# Substitutions in a minibinder against a BACON domain-containing protein

The target is a BACON domain-containing protein from Bacteroidota.

Target sequence: MKTRKKKITSLFILTMISLAFTACSKDDGGSDNVPNASVHKMILKAETSGSTIHHILYGYDDEMTSVSGISETSWTSQEIVLPENASVANFTANAVGVNDASTLKLQIFIDGVLKKEEVGTGTILSVRTHHNLR

Starting binder sequence: DELLKKEAKKQLKEAIKEQGKKFGQKKDAKEVIDYVKNNKESLNMYNAFSLKVDVAIDNGKPDFLKSLLEKFKGSKSFAKFLKV

Folding the sequences together gives this model.
């Protein structure tokens, strides 16, 4: 399992940053004349009912990024360019609720359209969801 | 393969209950934050594993699901998740 742990760390620091932003030229370049069904943009949102989010893991396929050391009541990702071959968008978060009615909602937006929403309730909030891109 | 799906769901439920139990035993925000901080790598691995299992179940991929379970069942990191 050390290899998997190392892979996740590499994805967090090196792979996700360089590979994703290599595709950040979602500009008018080579895509004007091609049906653009193969390139998508993703936004991820986490919302609580006044509770605190302390950990997030997100990405696509094996390209995952973790966010730690936070204490936010809501969180929104940067715009994430999904490469043509991405097959699954992934999103999970861990939060602490203040009571049994506390909620944590995760949302996956693809090209501005809400594709997936998952809600957890309680004082221990561990919510995850995914969306098949193909 | 329904048996593999049932076993994977059982392992996920047990791992989720153990994580939830750990959070539920914390008495203040500092303890919760410290737990998340001190178990960051194990939490990342558990979350990543859980996502892959959910995807494999959703997409009806029993051979992949079996491979995931075998890979993680013998893992030191997976055993750590189950014993936290």
């Amino acid at each position: 399992m050390k290899t998997r742990k190392k892979k996740i760390t590499s994805l967090f620091i090196l792979t996700m940053i360089s590979l994703a932003f290599t595709a950040c030229s979602k500009d008018d370049g080579g895509s004007d004349n091609v049906p653009n069904a193969s390139v998508h943009k993703m936004i991820l949102k986490a919302e609580t009912s006044g509770s605190t989010i302390h950990h997030i893991l997100y990405g696509y396929d094996d390209e995952m990024t973790s966010v730690s050391g936070i204490s936010e009541t809501s969180w929104t990702s940067q715009e994430i360019v999904l490469p043509e071959n991405a097959s699954v968008a992934n999103f999970t978060a861990n939060a602490v609720g203040v009571n049994d009615a506390s909620t944590l909602k995760l949302q996956i937006f693809i090209d501005g359209v809400l594709k997936k929403e998952e809600v957890g309730t309680g004082t221990i909030l561990s919510v995850r969801t995914h969306h098949n891109l193909r | 393969d329904e048996l593999l799906k049932k076993e994977a769901k059982k392992q996920l439920k047990e791992a989720i209950k153990e994580q939830g139990k750990k959070f539920g035993q914390k008495k203040d925000a500092k303890e919760v934050i410290d737990y998340v901080k001190n178990n960051k790598e194990s939490l990342n691995m558990y979350n990543a594993f859980s996502l892959k299992v959910d995807v494999a179940i959703d997409n009806g991929k029993p051979d992949f699901l079996k491979s995931l379970l075998e890979k993680f069942k013998g893992s030191k990191s997976f055993a750590k998740f189950l014993k936290v």

All structures and binding outcomes described here are computed predictions rather than measurements.

## 1. G20W and D58L

Together, G20W and D58L are predicted to bind far worse than the starting design, which remains the incumbent. In that design, binder Asp58 on helix 3 hydrogen-bonds to target His130 and rests against it, while Gly20 on helix 1 has no lasting target contact. The variant cannot be placed reliably on the target. Losing the polar bond or forcing tryptophan into glycine's space could each be responsible.

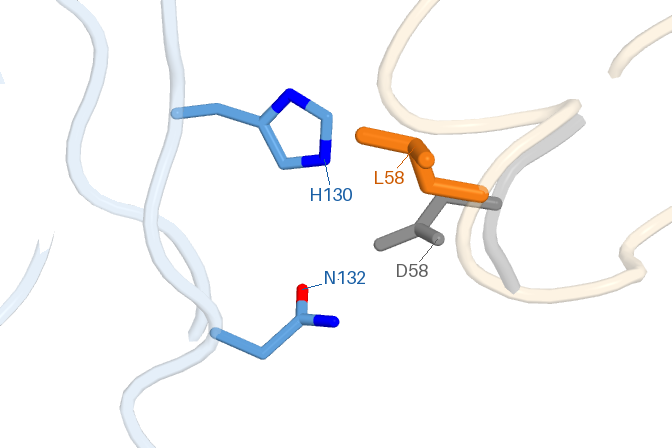
D58L overlaid on the earlier pose near target His130 and Asn132, with the old side chain gray, the new one orange and target residues blue. These views use one predicted model apiece and draw its polar contacts as dashes; the text follows the consensus of the predictions, so the two can differ.

## 2. K40Q

K40Q is expected to make little difference and is not kept. The binder's loop residue Lys40 has no stable partner, whereas glutamine lies against target His54 in a shifted pose. That contact apparently brings no net benefit.

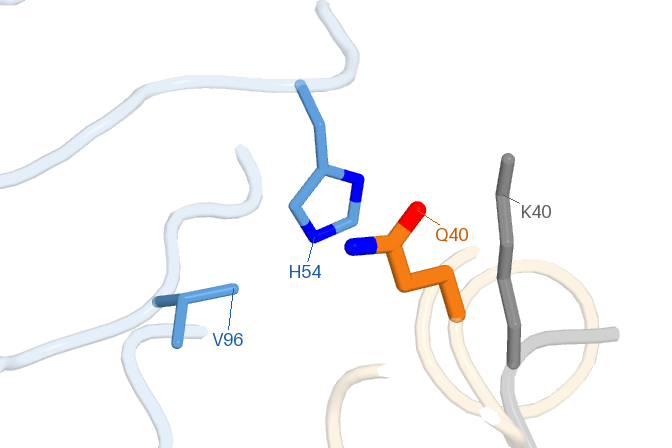
K40Q near target His54 and Val96, with the old binder overlaid on the new pose.

## 3. F23N and K52A

Combining F23N with K52A is predicted to destabilize the complex severely, so the incumbent stays. Binder Phe23 makes a hydrophobic contact with target Ile124, and binder Lys52 forms a salt bridge with target Asp62. The substitutions remove both the ring and the charge, and no dependable binding arrangement emerges. Either loss could matter.

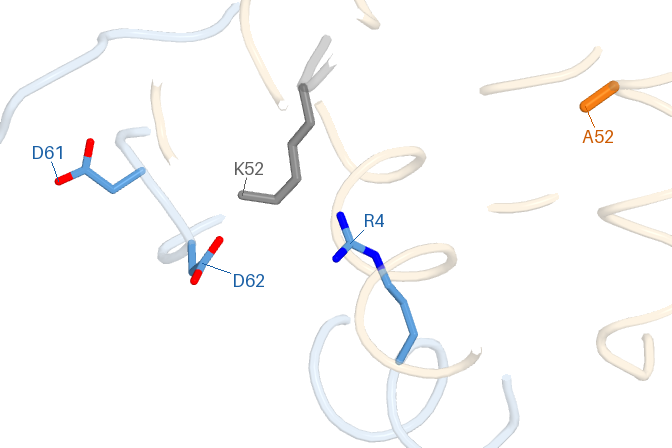
K52A overlaid on the earlier pose, with target Arg4, Asp61 and Asp62.

## 4. N44D

N44D is predicted to bind better and becomes the incumbent. On binder helix 3, Asn44 only grazes target His55, Leu57 and Ser66. With aspartate, the binder shifts and hydrogen-bonds to His55 and Ser66. A carboxylate accepts hydrogen bonds more strongly than a similarly sized amide, which plausibly explains the gain.

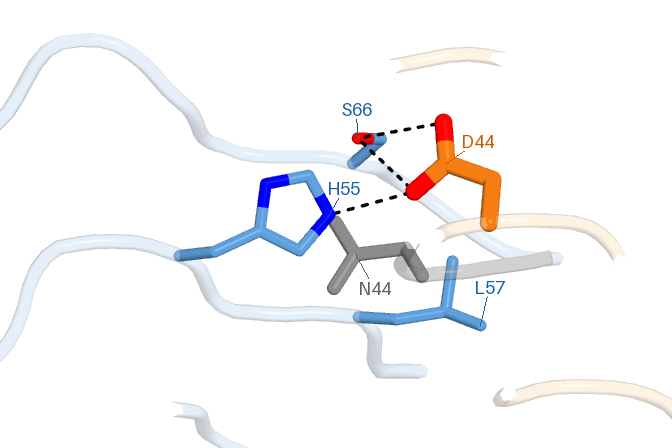
N44D with target His55, Leu57 and Ser66, shown in the new pose.

## 5. K40S and S50L

The pair K40S and S50L is expected to help greatly, and both are carried forward. Binder Lys40, which in the incumbent hydrogen-bonds to target Ser66 and touches Ser68, gives way to a serine with no regular partner. On helix 3, Leu50 lies against target Arg128 as Ser50 did, but can probably cover more of the arginine's hydrocarbon stem.

The binder also repositions. Its Leu3 meets target Ile124 and its Leu4 meets Asn94 and Val96, while its Val32 leaves Val96 and its Ile33 and Val36 leave His54. The gain cannot be assigned to either substitution alone.

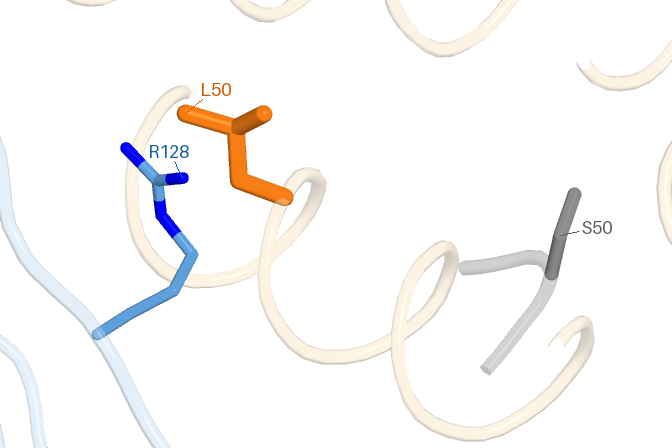
S50L beside target Arg128, shown in the new pose.

## 6. L4I and V55I

Predicted binding is essentially unchanged by L4I with V55I, and the incumbent stands. Binder Ile4 keeps leucine's contacts with target Asn94 and Val96 and adds His54. Binder Ile55 touches target Val88 and His130, just as valine does. A salt bridge also forms between binder Lys83 and target Asp62, but the added contacts yield no evident advantage.

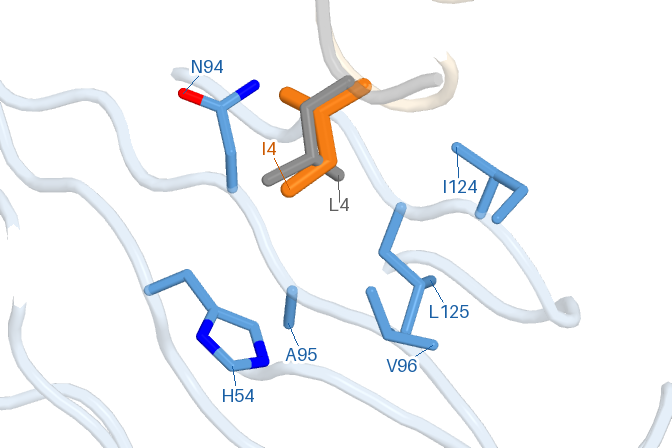
L4I among target His54, Asn94, Val96 and Ile124.

## 7. V55I and D63P

V55I with D63P is predicted to stabilize the complex, giving a new incumbent. Binder Ile55 again keeps valine's partners, target Val88 and His130, and loop position 63 has no persistent contact before or after. Elsewhere, binder Gln11 gains a hydrogen bond to the backbone of target Ser126, and binder Phe78 settles against target Leu57 and Met64, while binder Leu4 loses target Val96.

Proline may stiffen the loop and help position the neighboring helices. The neutral result of variant 6 points toward D63P, although that variant also carried L4I and so does not isolate it.

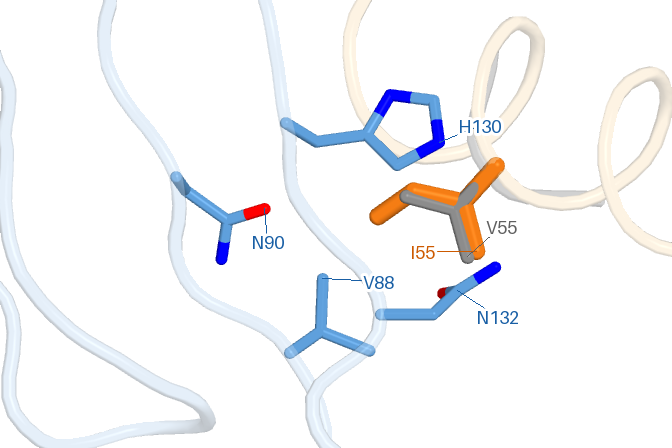
V55I with target Val88, Asn90, His130 and Asn132.

## 8. L43Y and K83E

L43Y and K83E together are expected to hurt badly and are discarded. Binder Tyr43 retains leucine's contacts with target His55 and Asn94. Near the binder's C-terminus, Lys83 rests against target Asp62, and glutamate puts a second negative charge there. Repulsion is a likely cause, though tyrosine's bulk may contribute.

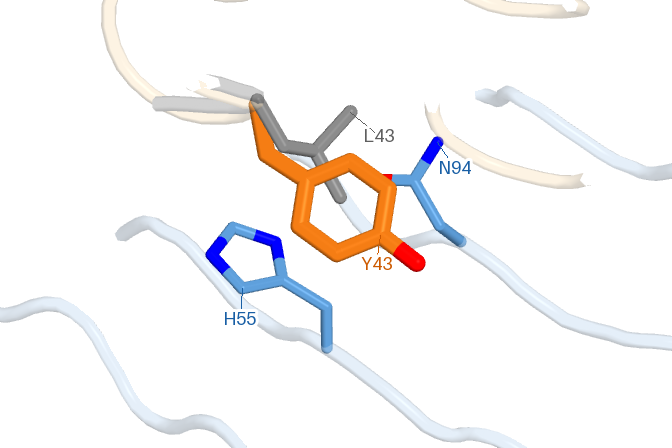
L43Y beside target His55 and Asn94.

## 9. D44L and L82M

The variant carrying D44L and L82M is predicted to bind much worse than the incumbent. Binder Leu44 touches target Leu57 but cannot make aspartate's hydrogen bonds to His55 and Ser66. On binder helix 5, Met82 preserves leucine's contact with target Met64. The lost hydrogen bonds are therefore the likelier explanation, consistent with variant 4.

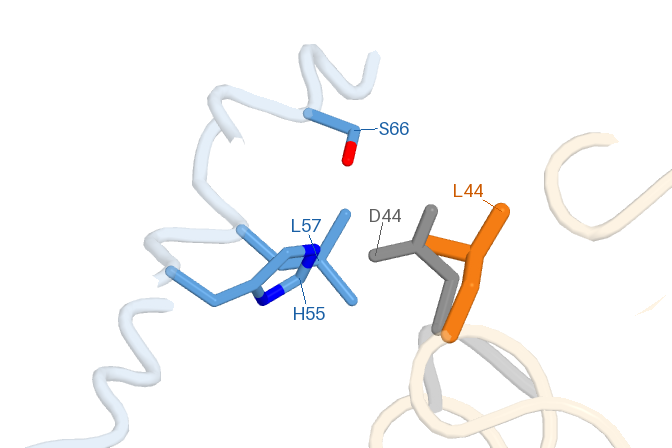
D44L with target His55, Leu57 and Ser66.

## 10. L4I and N47D

L4I plus N47D is predicted to destabilize the complex and is not adopted. Binder Ile4 extends leucine's contact with target Asn94 to His54, Ala95 and Val96. Binder Asp47, like asparagine, sits against target Thr92 and hydrogen-bonds to Asn94, while binder Asp54 loses target Arg128. Since L4I appeared tolerated in variant 6, the cost may come from placing a charge against neutral partners at position 47.

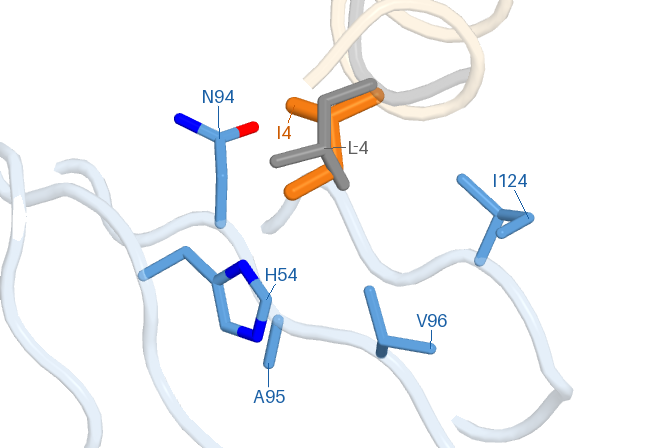
L4I in the new pose, near target His54, Asn94, Ala95 and Val96.

## 11. A8E and D54T

With A8E and D54T, predicted binding is far worse, and neither is kept. Binder Ala8 only brushes target Ser126, whereas Glu8 hydrogen-bonds to target His54 and touches Ile124. The rest of helix 1 changes partners: Leu3 leaves target Ile124, Leu4 trades Asn94 for Val96, and Gln11 trades its Ser126 backbone bond for contact with Ile124. Binder Thr54, meanwhile, hardly reaches target Arg128, which aspartate rested against. Either the rearrangement or the loss of negative charge near arginine could outweigh the new bond.

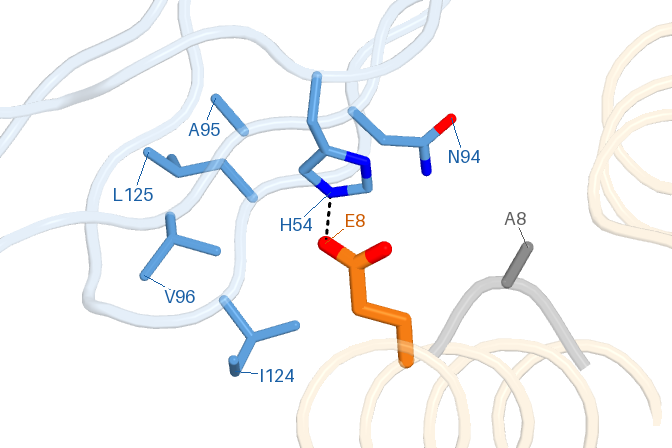
A8E in the new pose, near target His54, Asn94, Val96 and Ile124.

## 12. L4E and K83N

Introducing L4E and K83N is expected to hurt greatly, so the incumbent holds. Binder Glu4 loses leucine's contact with target Asn94, and binder position 83 leaves target Asp62, merely skimming Ile124. As the pose shifts, binder Leu3 and Gln11 also let go of target Ile124 and Ser126, respectively. A charge at position 4 may unseat helix 1, but the lost lysine could matter too.

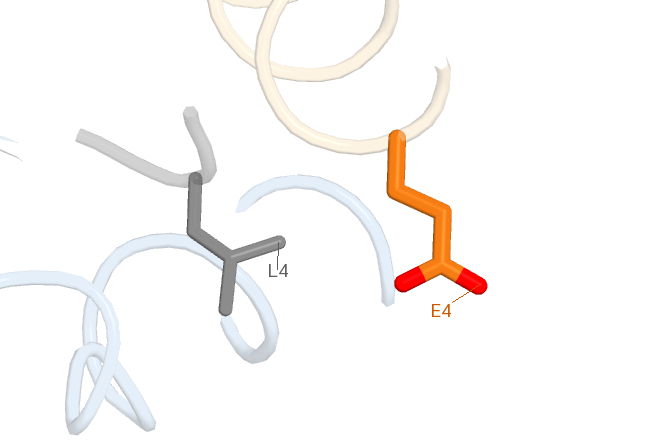
L4E in the new pose, with no target residue near enough to draw.

## 13. A79R and L82G

A79R with L82G is predicted to bind worse and is set aside. In the incumbent, binder Ala79 and Leu82 lie against target Asp62 and Met64, respectively. Neither replacement holds a contact, despite arginine's potential to pair with aspartate. Binder Phe78 also loses target Leu57, Met64 and Ser66, although binder Lys52 regains its Asp62 salt bridge. Glycine may loosen helix 5, or arginine may not fit alanine's space.

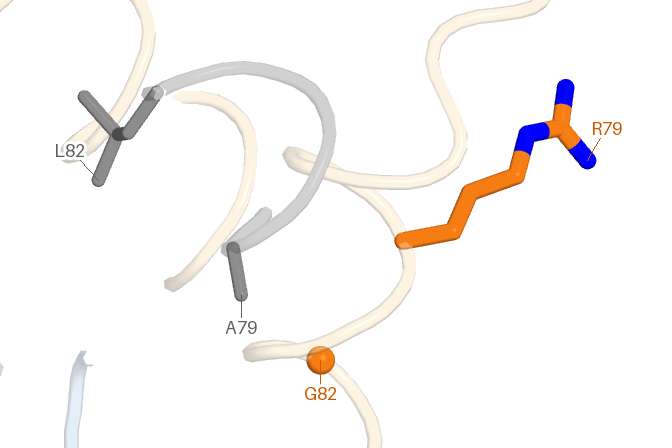
L82G and A79R in the new pose, with no target residue within drawing range.

## 14. V32L and K52E

V32L and K52E are predicted to destabilize the complex and are not retained. Neither binder position now has a sustained target contact, with either side chain. Binder Phe78 loses target Ser66, but the contacts do not clearly explain the result.

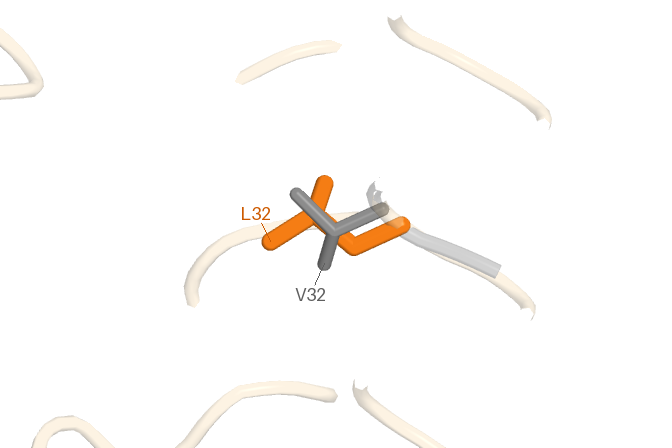
V32L, with no target residue close enough to show.

## 15. N47S and L82A

Pairing N47S with L82A is expected to hurt severely, leaving the incumbent in place. Binder Ser47 loses asparagine's hydrogen bond to target Asn94 and scarcely reaches Thr92. Binder Ala82 keeps only a trace of leucine's contact with target Met64. Both side chains seem too short, and a new salt bridge from binder Asp54 to target Arg128 does not compensate.

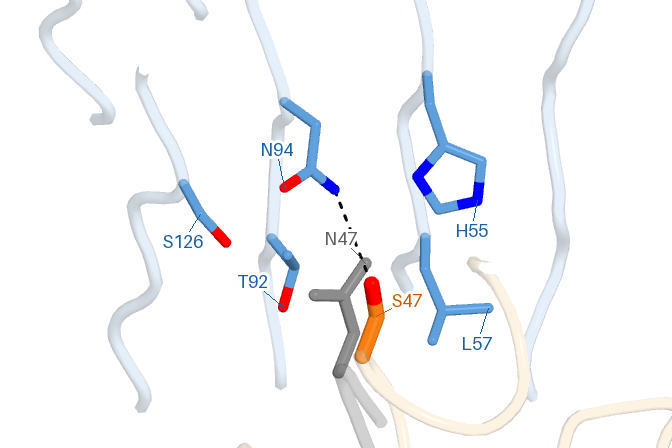
N47S among target His55, Leu57, Thr92 and Asn94.

## 16. Q11V and D58Q

Q11V with D58Q is predicted to bind far worse and is rejected. Binder Gln11 hydrogen-bonds to target Arg128 and the Ser126 backbone, which valine's side chain cannot do. Binder Gln58 still touches target His130 but lacks aspartate's bonds to His130 and Asn132. Binder Ile55 also loses target Val88. The missing hydrogen bonds probably dominate, even though the binder's Asp54 again forms its salt bridge.

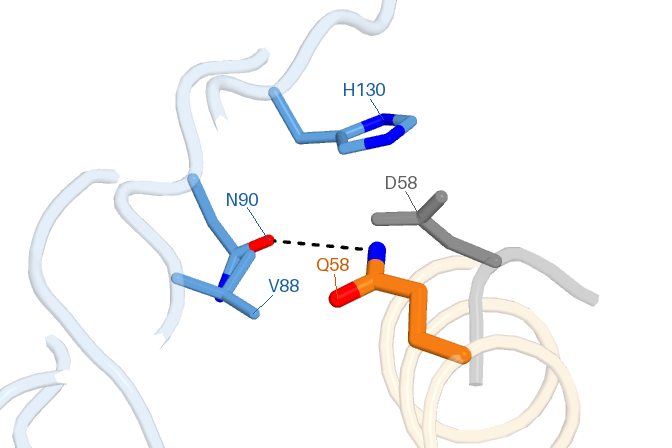
D58Q in the new pose, with target Val88, Asn90 and His130.

## 17. D44N and N47H

D44N and N47H are predicted to destabilize the complex greatly, and both are dropped. Locally, little changes: binder Asn44 still bonds to target His55 and Ser66 and adds contact with Leu57, while binder His47 keeps target Thr92 and Asn94. The binder moves, however. Its Leu3 and Glu7 leave target Ile124 and its Leu4 leaves Asn94, while its Phe23 meets Ile124 and its Val32 meets Val96 and Ile124. Charge at 44 or size at 47 may thus matter even when the hydrogen bonds survive.

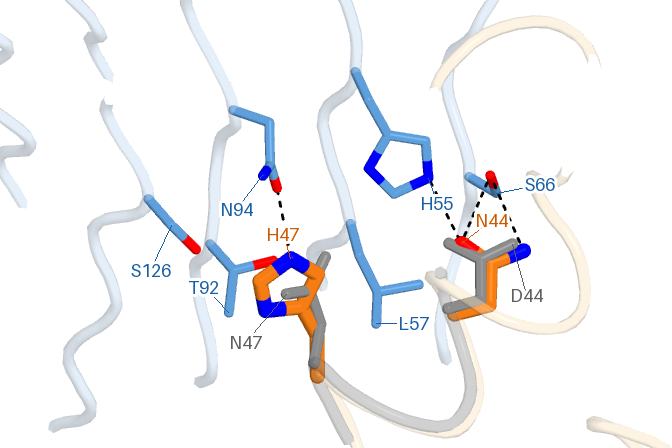
N47H and D44N with target His55, Leu57, Ser66, Thr92 and Asn94.

## 18. L43D and K83R

L43D with K83R is expected to hurt and is not carried forward. Binder Arg83 preserves lysine's charge and its contact with target Asp62. Binder Asp43 only grazes target His55, where leucine covered both His55 and Asn94, and binder Asn47 loses its bond to Asn94. Removing the nonpolar side chain at 43 is the more plausible cause.

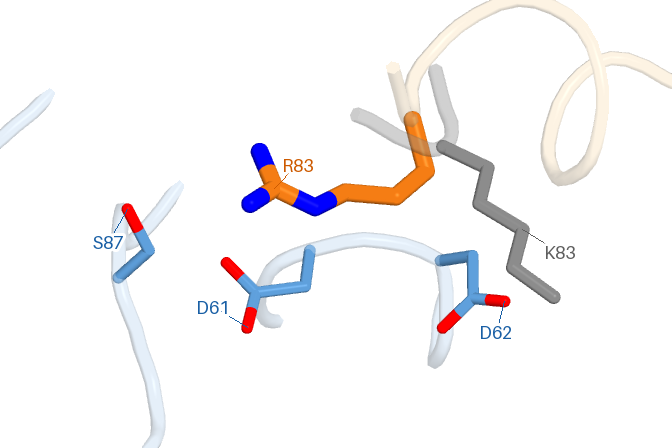
K83R near target Asp61, Asp62 and Ser87.

## 19. N47L and L51N

The combination of N47L and L51N is predicted to bind much worse than the incumbent. Binder Leu47 still touches target Thr92 but cannot hydrogen-bond to Asn94, which binder Leu43 also leaves. Binder Leu51 spans target Asn90, Thr92 and Arg128, whereas Asn51 retains only Asn90. Binder Asp54 gains its Arg128 salt bridge, yet the polar and nonpolar roles of these two positions do not appear interchangeable.

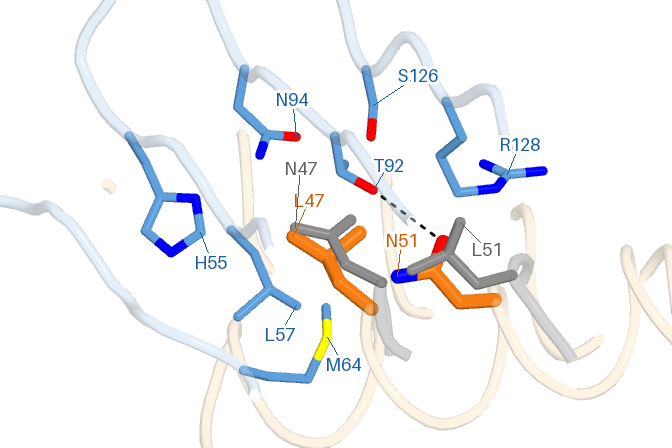
N47L and L51N with target Thr92, Asn94, Ser126 and Arg128.

## The resulting design

The best design overall is variant 7, which carries K40S, N44D, S50L, V55I and D63P. It is predicted to bind far better than the starting design, with a confidently modelled interface.

Final binder sequence: DELLKKEAKKQLKEAIKEQGKKFGQKKDAKEVIDYVKNNSESLDMYNAFLLKVDIAIDNGKPPFLKSLLEKFKGSKSFAKFLKV

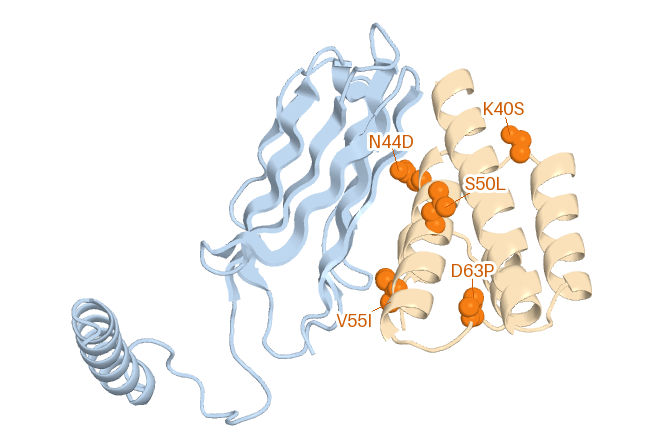
The final complex, with the target pale blue, the binder pale orange and side chains that differ from the start as orange spheres.

## What this target wants from a binder

The predictions favor a binder that lays helix 3 across the target's strands with short, well-placed polar groups: Asp44 for target His55 and Ser66, neutral Asn47 for target Asn94, and Asp58 for target His130 and Asn132. Of these, only Asp44 is supported by a single substitution, and the others are inferred from pairs. Between them, aliphatic side chains are favored: Leu43 against target His55, Leu50 and Leu51 against target Arg128, and isoleucine or valine at 55 against target Val88.

Two other binder helices support this core. On helix 1, the favored design has nonpolar residues at 3 and 4, facing target Ile124 and Asn94, and Gln11 bonding to target Ser126 and Arg128. On helix 5, it has the large hydrophobic Phe78 and Leu82 over target Met64, followed by a positive residue at 83 near target Asp62.

The predictions argue against acidic residues at binder positions 4, 43, 47 and 83, against shortening 47 or 82, and against replacing hydrogen-bonding side chains with hydrophobic ones. They favor preserving the fit of all three helices over gaining an isolated contact or salt bridge.